# Fitting a minibinder to the edge of YbeY's sheet

The target is the bacterial endoribonuclease YbeY: MIFDFRNLTRSRVEKNFFHRIAKRLVYLQTALRNFEVSLVLVDNARIRRLNREYRREARSTDVLSFSLGKPDGNQIAEIFISVEQARLQAKEMGHSLKQELSILFIHGLLHILGYNDRVKEDKIKMFKEQDKIFKSIKDAF

The starting binder is a 70-residue miniprotein: MPENYFSVARLFRRLRKRNPDSRFDFTPEAIKDAIEELKEKFQEASRTGGFIEVQVEIDGEEYYVEAFVR

In silico complex, binder last:
Amino acid sequence: MIFDFRNLTRSRVEKNFFHRIAKRLVYLQTALRNFEVSLVLVDNARIRRLNREYRREARSTDVLSFSLGKPDGNQIAEIFISVEQARLQAKEMGHSLKQELSILFIHGLLHILGYNDRVKEDKIKMFKEQDKIFKSIKDAF
Amino acid sequence: MPENYFSVARLFRRLRKRNPDSRFDFTPEAIKDAIEELKEKFQEASRTGGFIEVQVEIDGEEYYVEAFVR
Repeated sequence: MIFDFRNLTRSRVEKNFFHRIAKRLVYLQTALRNFEVSLVLVDNARIRRLNREYRREARSTDVLSFSLGKPDGNQIAEIFISVEQARLQAKEMGHSLKQELSILFIHGLLHILGYNDRVKEDKIKMFKEQDKIFKSIKDAF
Repeated sequence: MPENYFSVARLFRRLRKRNPDSRFDFTPEAIKDAIEELKEKFQEASRTGGFIEVQVEIDGEEYYVEAFVR
């Protein structure tokens, strides 16, 4: 996987952490080897502006992604995560910010891999895979 | 108006930065044409939950573009 990380916020988030997580995720999901992924941390104002073209109803947004894919499985994607939303959710769930950002990053990657959460059965399958991956990287926290 | 596509345009601007390791290498003209096609298709696309998927032609080949929000 070609991986790039950018933090467009004033929050302190360690760059090397997400590079290490990305390397581990490739071993867990080998399809990611052919992916080109950028993870971008943003504030609420920017993620709402990015989401404006898809709005029908205003909801809190924590993850947004865009991807371009070939039928042969090569993909290039950009995943945006709101640090402000992640911080609120981390407090609610009893997680550190790093843990919550990792969960959201994994969630974004699973969508790019073709998982979805539109119907209950698919949501359960996606959540099980997300939780399995998160537990497998637990020692990196 | 320009805001409607700035996130998609950011992805395509990253493609225009020549990365020797990238499997995606498009001309600036092909990227410009793709952005114009996507503007129309995103406005006409039906939402299914937080997902939109559209097809775009770049240099005579079909690609899919997906967007999701949570």

The binder's second strand pairs with the target strand running from Val63 to Gly69, while its first helix lies across the target's Phe66, Leu68 and Ile76. The target's Tyr54 and His111 flank this site. All structures and binding effects here are computed, not measured.

Each mutant is compared with the reference, the best design so far, beginning with the starting binder. Mutated residues always belong to the binder.

## The second strand and a nearby loop

Is predicted binding lower or higher with glutamate in place of Gln43, glutamine in place of Arg47 and tryptophan in place of Phe68? Much lower. Gln43, in the second helix, has no steady partner. Loop residue Arg47 hydrogen-bonds to the backbone of the target's Tyr54, and Phe68, on the pairing strand, touches the target's Val63 and His111. The mutant cannot be placed reliably, so its new contacts are unknown.

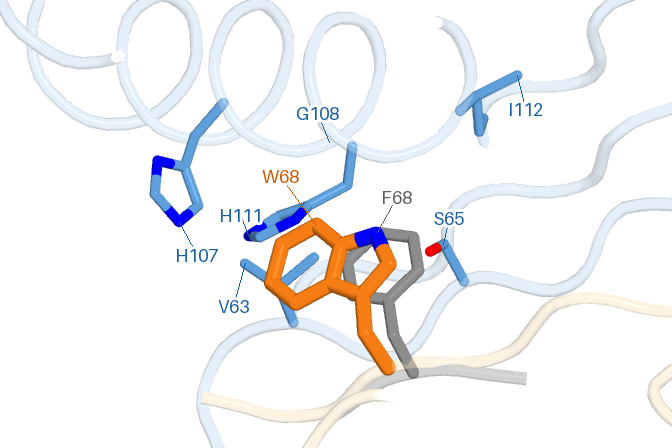
Tryptophan in place of Phe68 near the target's Val63 and His111, with the old side chain gray, the new one orange and target residues blue. These views use one predicted model apiece and draw its polar contacts as dashes; the text follows the consensus of the predictions, so the two can differ.

Is the binder improved by glutamine in place of Arg47, serine in place of Gly50 and tryptophan in place of Phe68? It appears not; predicted binding worsens. Gly50 has no stable target contact, though glycine may help its loop turn. Again, no dependable pose emerges.

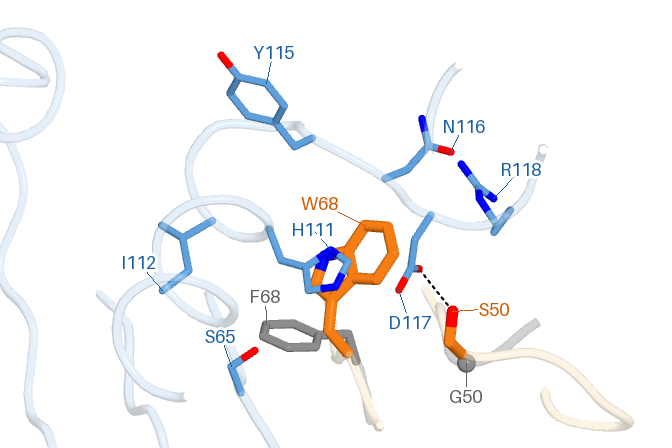
Serine at 50 and tryptophan at 68, with the target's His111, Asn116 and Arg118.

How do serine in place of Gly50 and tryptophan in place of Phe68 rate alone for predicted affinity? Negative, most likely. The pose stays uncertain even with Arg47 intact, so the loss does not require that arginine's removal.

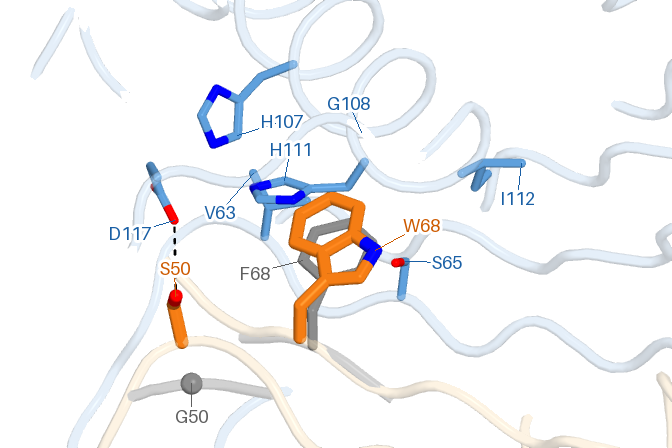
Serine at 50 and tryptophan at 68, with the target's Val63, His107 and His111.

## The first helix and its neighbors

Does a mutant with asparagine in place of Ser7, glutamine in place of Arg23 and valine in place of Phe26 bind less or more avidly? Less, by prediction. Ser7, in the first helix, rests against the target's Leu50 and Phe66. In the following loop, Arg23 hydrogen-bonds to the target's Asn34 and Phe26 covers its Leu68. Valine may not reach as far, but no clear pose confirms this.

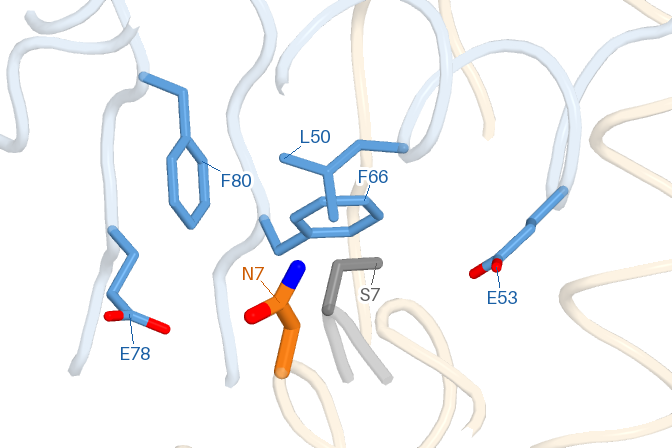
Asparagine in place of Ser7, near the target's Leu50 and Phe66.

Is computed binding lower or higher with methionine in place of Leu11 and leucine in place of Ile52? Lower. Leu11 nestles among the target's Phe66, Ser67, Ile76 and Ala77, while Ile52, on the first strand, meets its Tyr54. Both mutations stay hydrophobic, yet the docking becomes doubtful, so shape may matter.

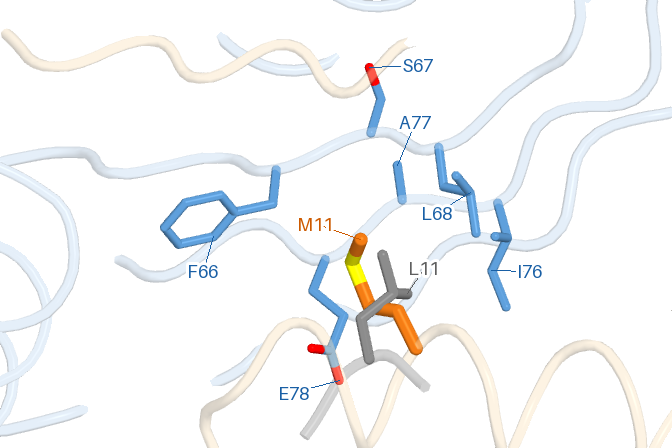
Methionine in place of Leu11, near the target's Phe66 and Ile76.

Is the binder improved by glutamate in place of Asn4, tyrosine in place of Leu11 and leucine in place of Ile58? It appears not; predicted binding falls sharply. Asn4 only grazes the target's Glu53, and Ile58 touches its Leu68. Like-charge repulsion at 4 and crowding at 11 are possible causes, with no settled pose to check.

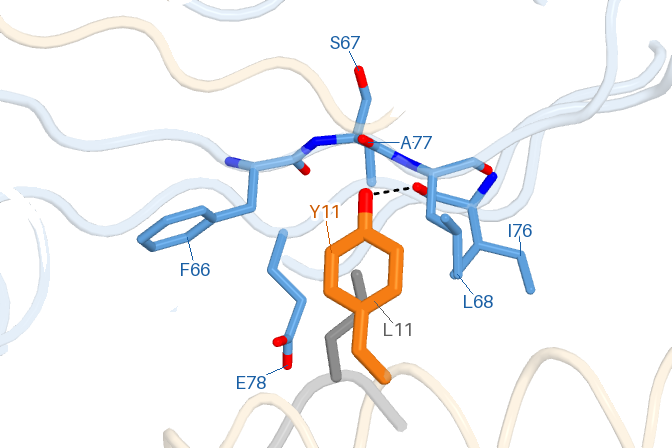
Tyrosine in place of Leu11, near the target's Phe66, Leu68 and Ile76.

## The rim of the site

How do histidine in place of Glu66 and methionine in place of Arg70 rate for predicted affinity? Strongly negative. Glu66 pairs through its backbone with the target's Ser67. Terminal Arg70 forms a salt bridge with the target's Asp62 and a hydrogen bond with its His107. Methionine cannot supply that charge, which may explain why the mutant finds no convincing position.

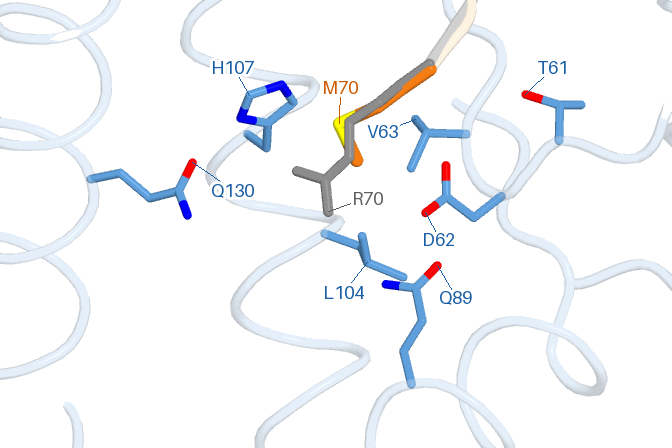
Methionine in place of Arg70, near the target's Asp62 and His107.

Do isoleucine in place of Phe24 and leucine in place of Ile52 make binding less or more avid? Less avid, as modelled. The Phe24 ring spreads from its loop over the target's Leu68, Lys70 and Ile76. Isoleucine would probably cover less, but the pose is unresolved, and the leucine at 52 may contribute.

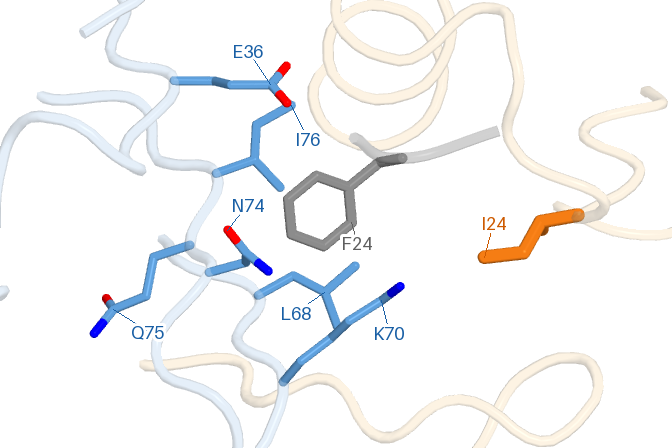
Isoleucine in place of Phe24, laid onto the reference pose beside the target's Leu68 and Ile76.

Is predicted binding lower or higher with asparagine in place of both Asp21 and Ser22, and tryptophan in place of Phe51? Far lower. In the loop, Asp21 brushes the target's Ile2 and Ser22 hydrogen-bonds to its Glu36. Phe51, on the first strand, leans against the target's Asn116 and Arg118. With no trustworthy pose, the cause stays open.

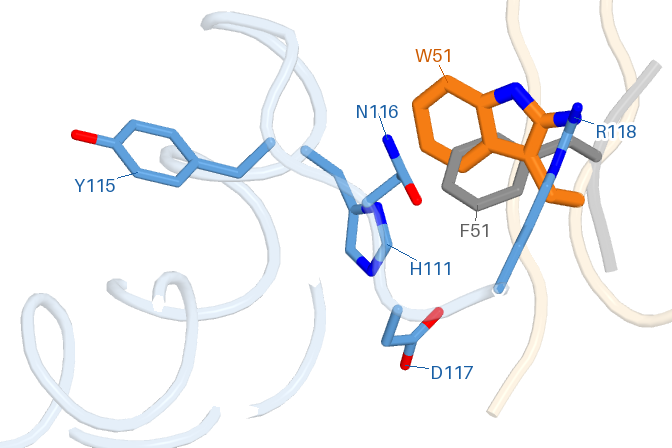
Tryptophan in place of Phe51, near the target's Asn116 and Arg118.

Is the binder improved by tyrosine in place of Arg47, histidine in place of Phe51 and leucine in place of Phe68? It appears not; computed binding is much worse, and the placement unclear. Losing both phenyl rings could thin the contact around the target's His111 and Arg118, while Arg47's bond to the target's Tyr54 is also at risk.

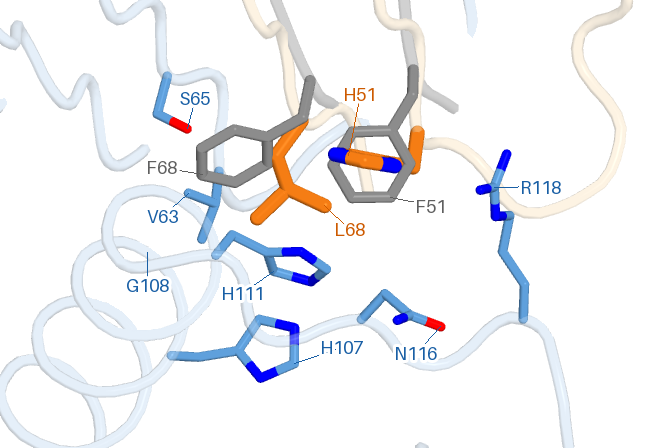
Histidine at 51 and leucine at 68, with the target's His111 and Arg118.

## Along the paired strand and helix

How do leucine in place of Tyr64 and glutamine in place of Glu66 rate for predicted affinity? Null, most likely, and the reference stands. Both positions keep their backbone bonds, to the target's Gly69 and Ser67 respectively, suggesting that the main chain matters most here. Gln66 adds a hydrogen bond to that serine, and the binder's Arg14 takes over Arg10's salt bridge with the target's Glu78.

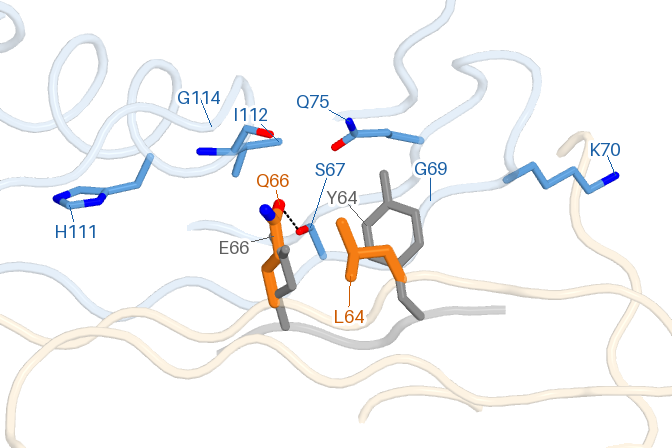
Leucine at 64 and glutamine at 66, beside the target's Ser67 and Gly69.

Do proline in place of Arg14 and tryptophan in place of Tyr64 make binding less or more avid? Less avid, by prediction. Arg14 hydrogen-bonds to the target's Ser38 and the backbones of its Glu36 and Ala77. Proline only skims the target's Glu78 and may distort the helix. Trp64 keeps the strand pairing as the binder shifts, making proline the likelier cause.

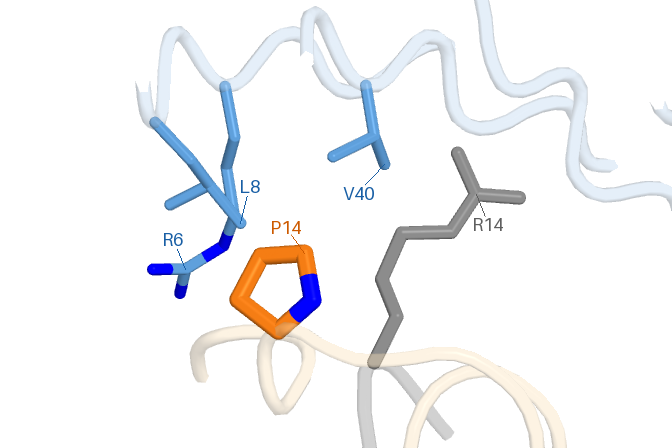
Proline in place of Arg14, with the old binder laid onto the new pose and the target's Arg6, Leu8 and Val40 drawn.

Is modelled binding lower or higher with proline in place of Ser7, leucine in place of Phe42 and tryptophan in place of Tyr63? Lower. Phe42, in the second helix, contacts the target's Tyr54, and Tyr63 lies against its Leu68 and Lys70. Resizing either side chain could spoil the fit, but the model offers no firm pose.

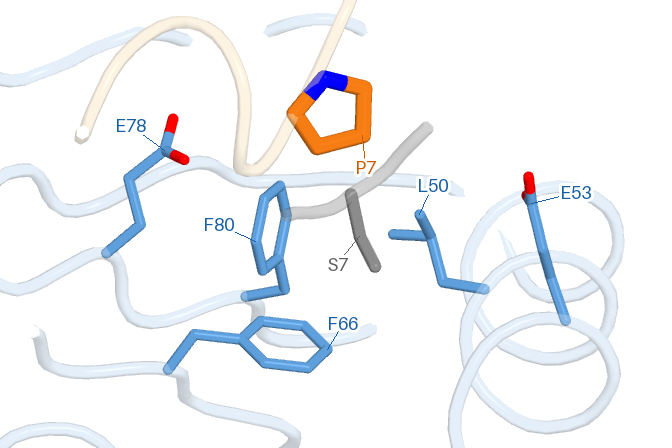
Proline in place of Ser7, near the target's Leu50, Phe66 and Phe80.

## Around the target's Tyr54 and Arg55

Is the binder improved by proline in place of Ser7 and aspartate in place of Val69? It appears so; predicted binding strengthens, and this mutant becomes the reference. The pose shifts, and Pro7 adds the target's Tyr54 and Phe80 to serine's contacts. Proline is often comfortable at a helix's start. Val69 touched the target's Asn51, Thr61 and Leu64, whereas Asp69 meets its Arg55, hydrogen-bonds to Thr61 and forms a salt bridge with Arg59. Both mutations look useful, but neither is isolated.

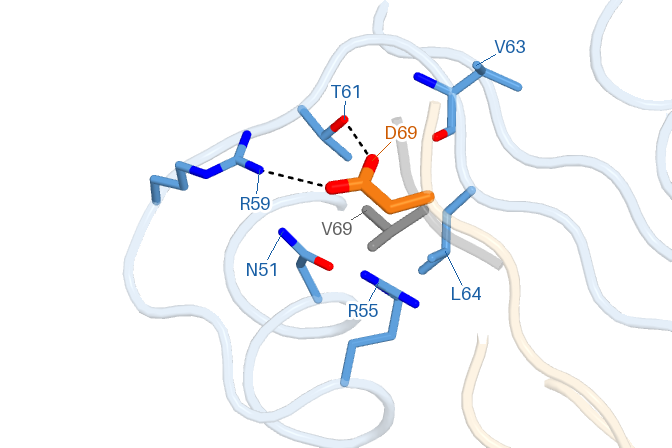
Aspartate in place of Val69, near the target's Arg55, Arg59 and Thr61.

How do lysine in place of Arg14, glutamine in place of Glu66 and methionine in place of Phe68 rate for predicted affinity? Negative, most likely. Lys14 retains the reference's salt bridge to the target's Glu36, and Gln66 again bonds to its Ser67. Met68 still touches the target's His111 but gives up Ile112, and the shifting pose parts Pro7 from the target's Tyr54. Those lost contacts may account for the decline.

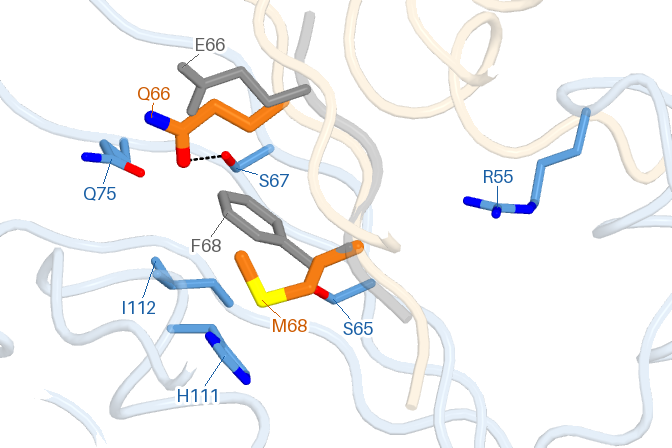
Glutamine at 66 and methionine at 68, with the target's Ser67, His111 and Ile112.

Do leucine in place of Thr48, histidine in place of Phe51 and glutamate in place of Asp69 make binding less or more avid? Far less, as computed. In this reference, Thr48 and Phe51 make only glancing contact with the target's Arg118 and Arg55 respectively. Glutamate keeps Asp69's charge but may overshoot the target's Thr61 and Arg59. No credible pose tests that idea, and histidine at 51 appeared in an earlier steep decline too.

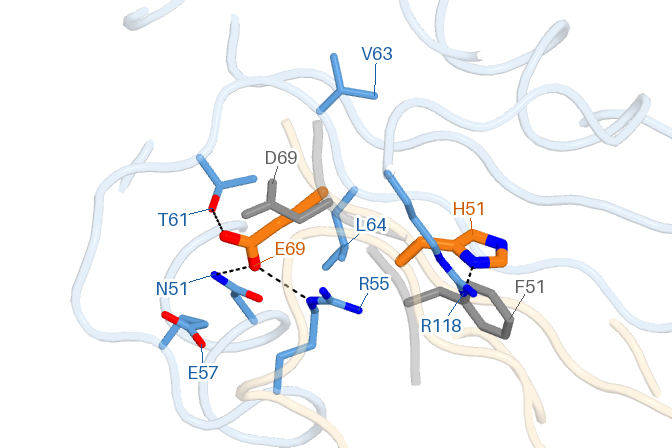
Histidine at 51 and glutamate at 69, with the target's Arg55, Thr61 and Arg118.

Is predicted binding lower or higher with aspartate in place of Phe6, isoleucine in place of Ala67 and tryptophan in place of Phe68? Much higher, giving a new reference. Phe6 hardly reached the target's Glu78, whereas Asp6 hydrogen-bonds to its Tyr54, despite the like charge of Glu53 nearby. Ile67 extends alanine's contact with the target's Phe66 to its Tyr54, Arg55 and Leu64. Trp68 holds the target's His111 and trades Ile112 for Asn116 and Arg118. Tryptophan here also featured in weaker mutants, so it may need this setting or simply be tolerated.

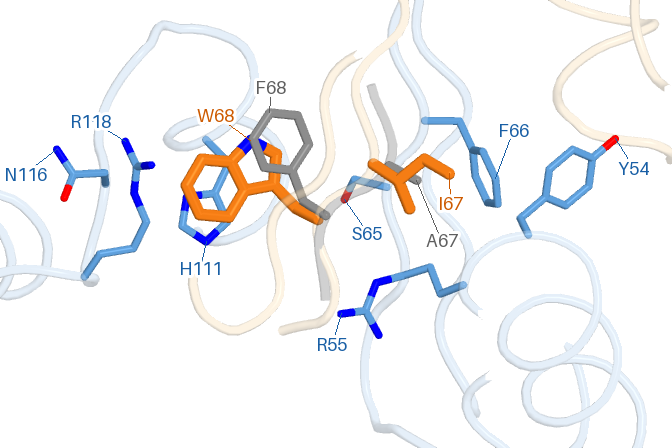
Isoleucine at 67 and tryptophan at 68, with the target's Tyr54, Phe66, His111 and Arg118.

## What YbeY asks of a binder

The best design carries Asp6, Pro7, Ile67, Trp68 and Asp69, with a confidently modelled interface and far stronger predicted binding than the start: MPENYDPVARLFRRLRKRNPDSRFDFTPEAIKDAIEELKEKFQEASRTGGFIEVQVEIDGEEYYVEIWDR

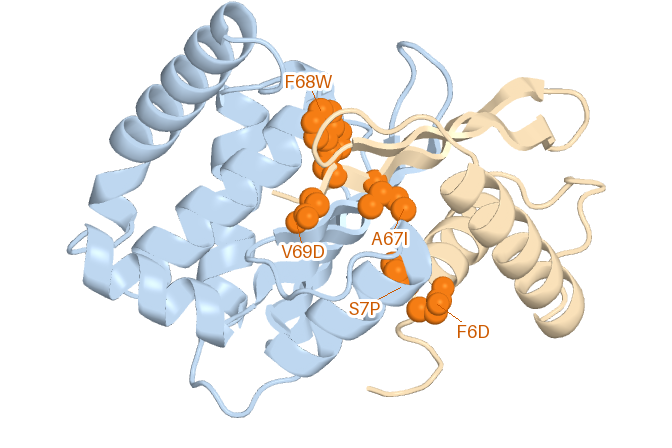
The final complex, with the target pale blue, the binder pale orange and side chains that differ from the start as orange spheres.

The predictions favor a strand whose backbone pairs with the target's Val63, Ser65, Ser67 and Gly69, with some side-chain freedom at binder positions 64 and 66. They favor close hydrophobic packing around the target's Tyr54, Phe66 and Ile76, supplied by Pro7, Leu11 and Ile67, and a large aromatic at 68 against its His111.

Around that core, the preferred design matches charges. The binder's Asp69 faces the target's Arg55 and Arg59, its Arg70 pairs with Asp62, and its helix arginines at 10, 14 and 18 address the target's acidic Asp4, Glu36 and Glu78. Asp6 adds a hydrogen bond to the target's Tyr54.

The predictions disfavor mutants that put proline at 14, replace Leu11 or Phe51, shrink the ring at 68, lengthen Asp69 or remove Arg70's charge. Since every mutation comes with others, these warnings apply most firmly to the combinations tried.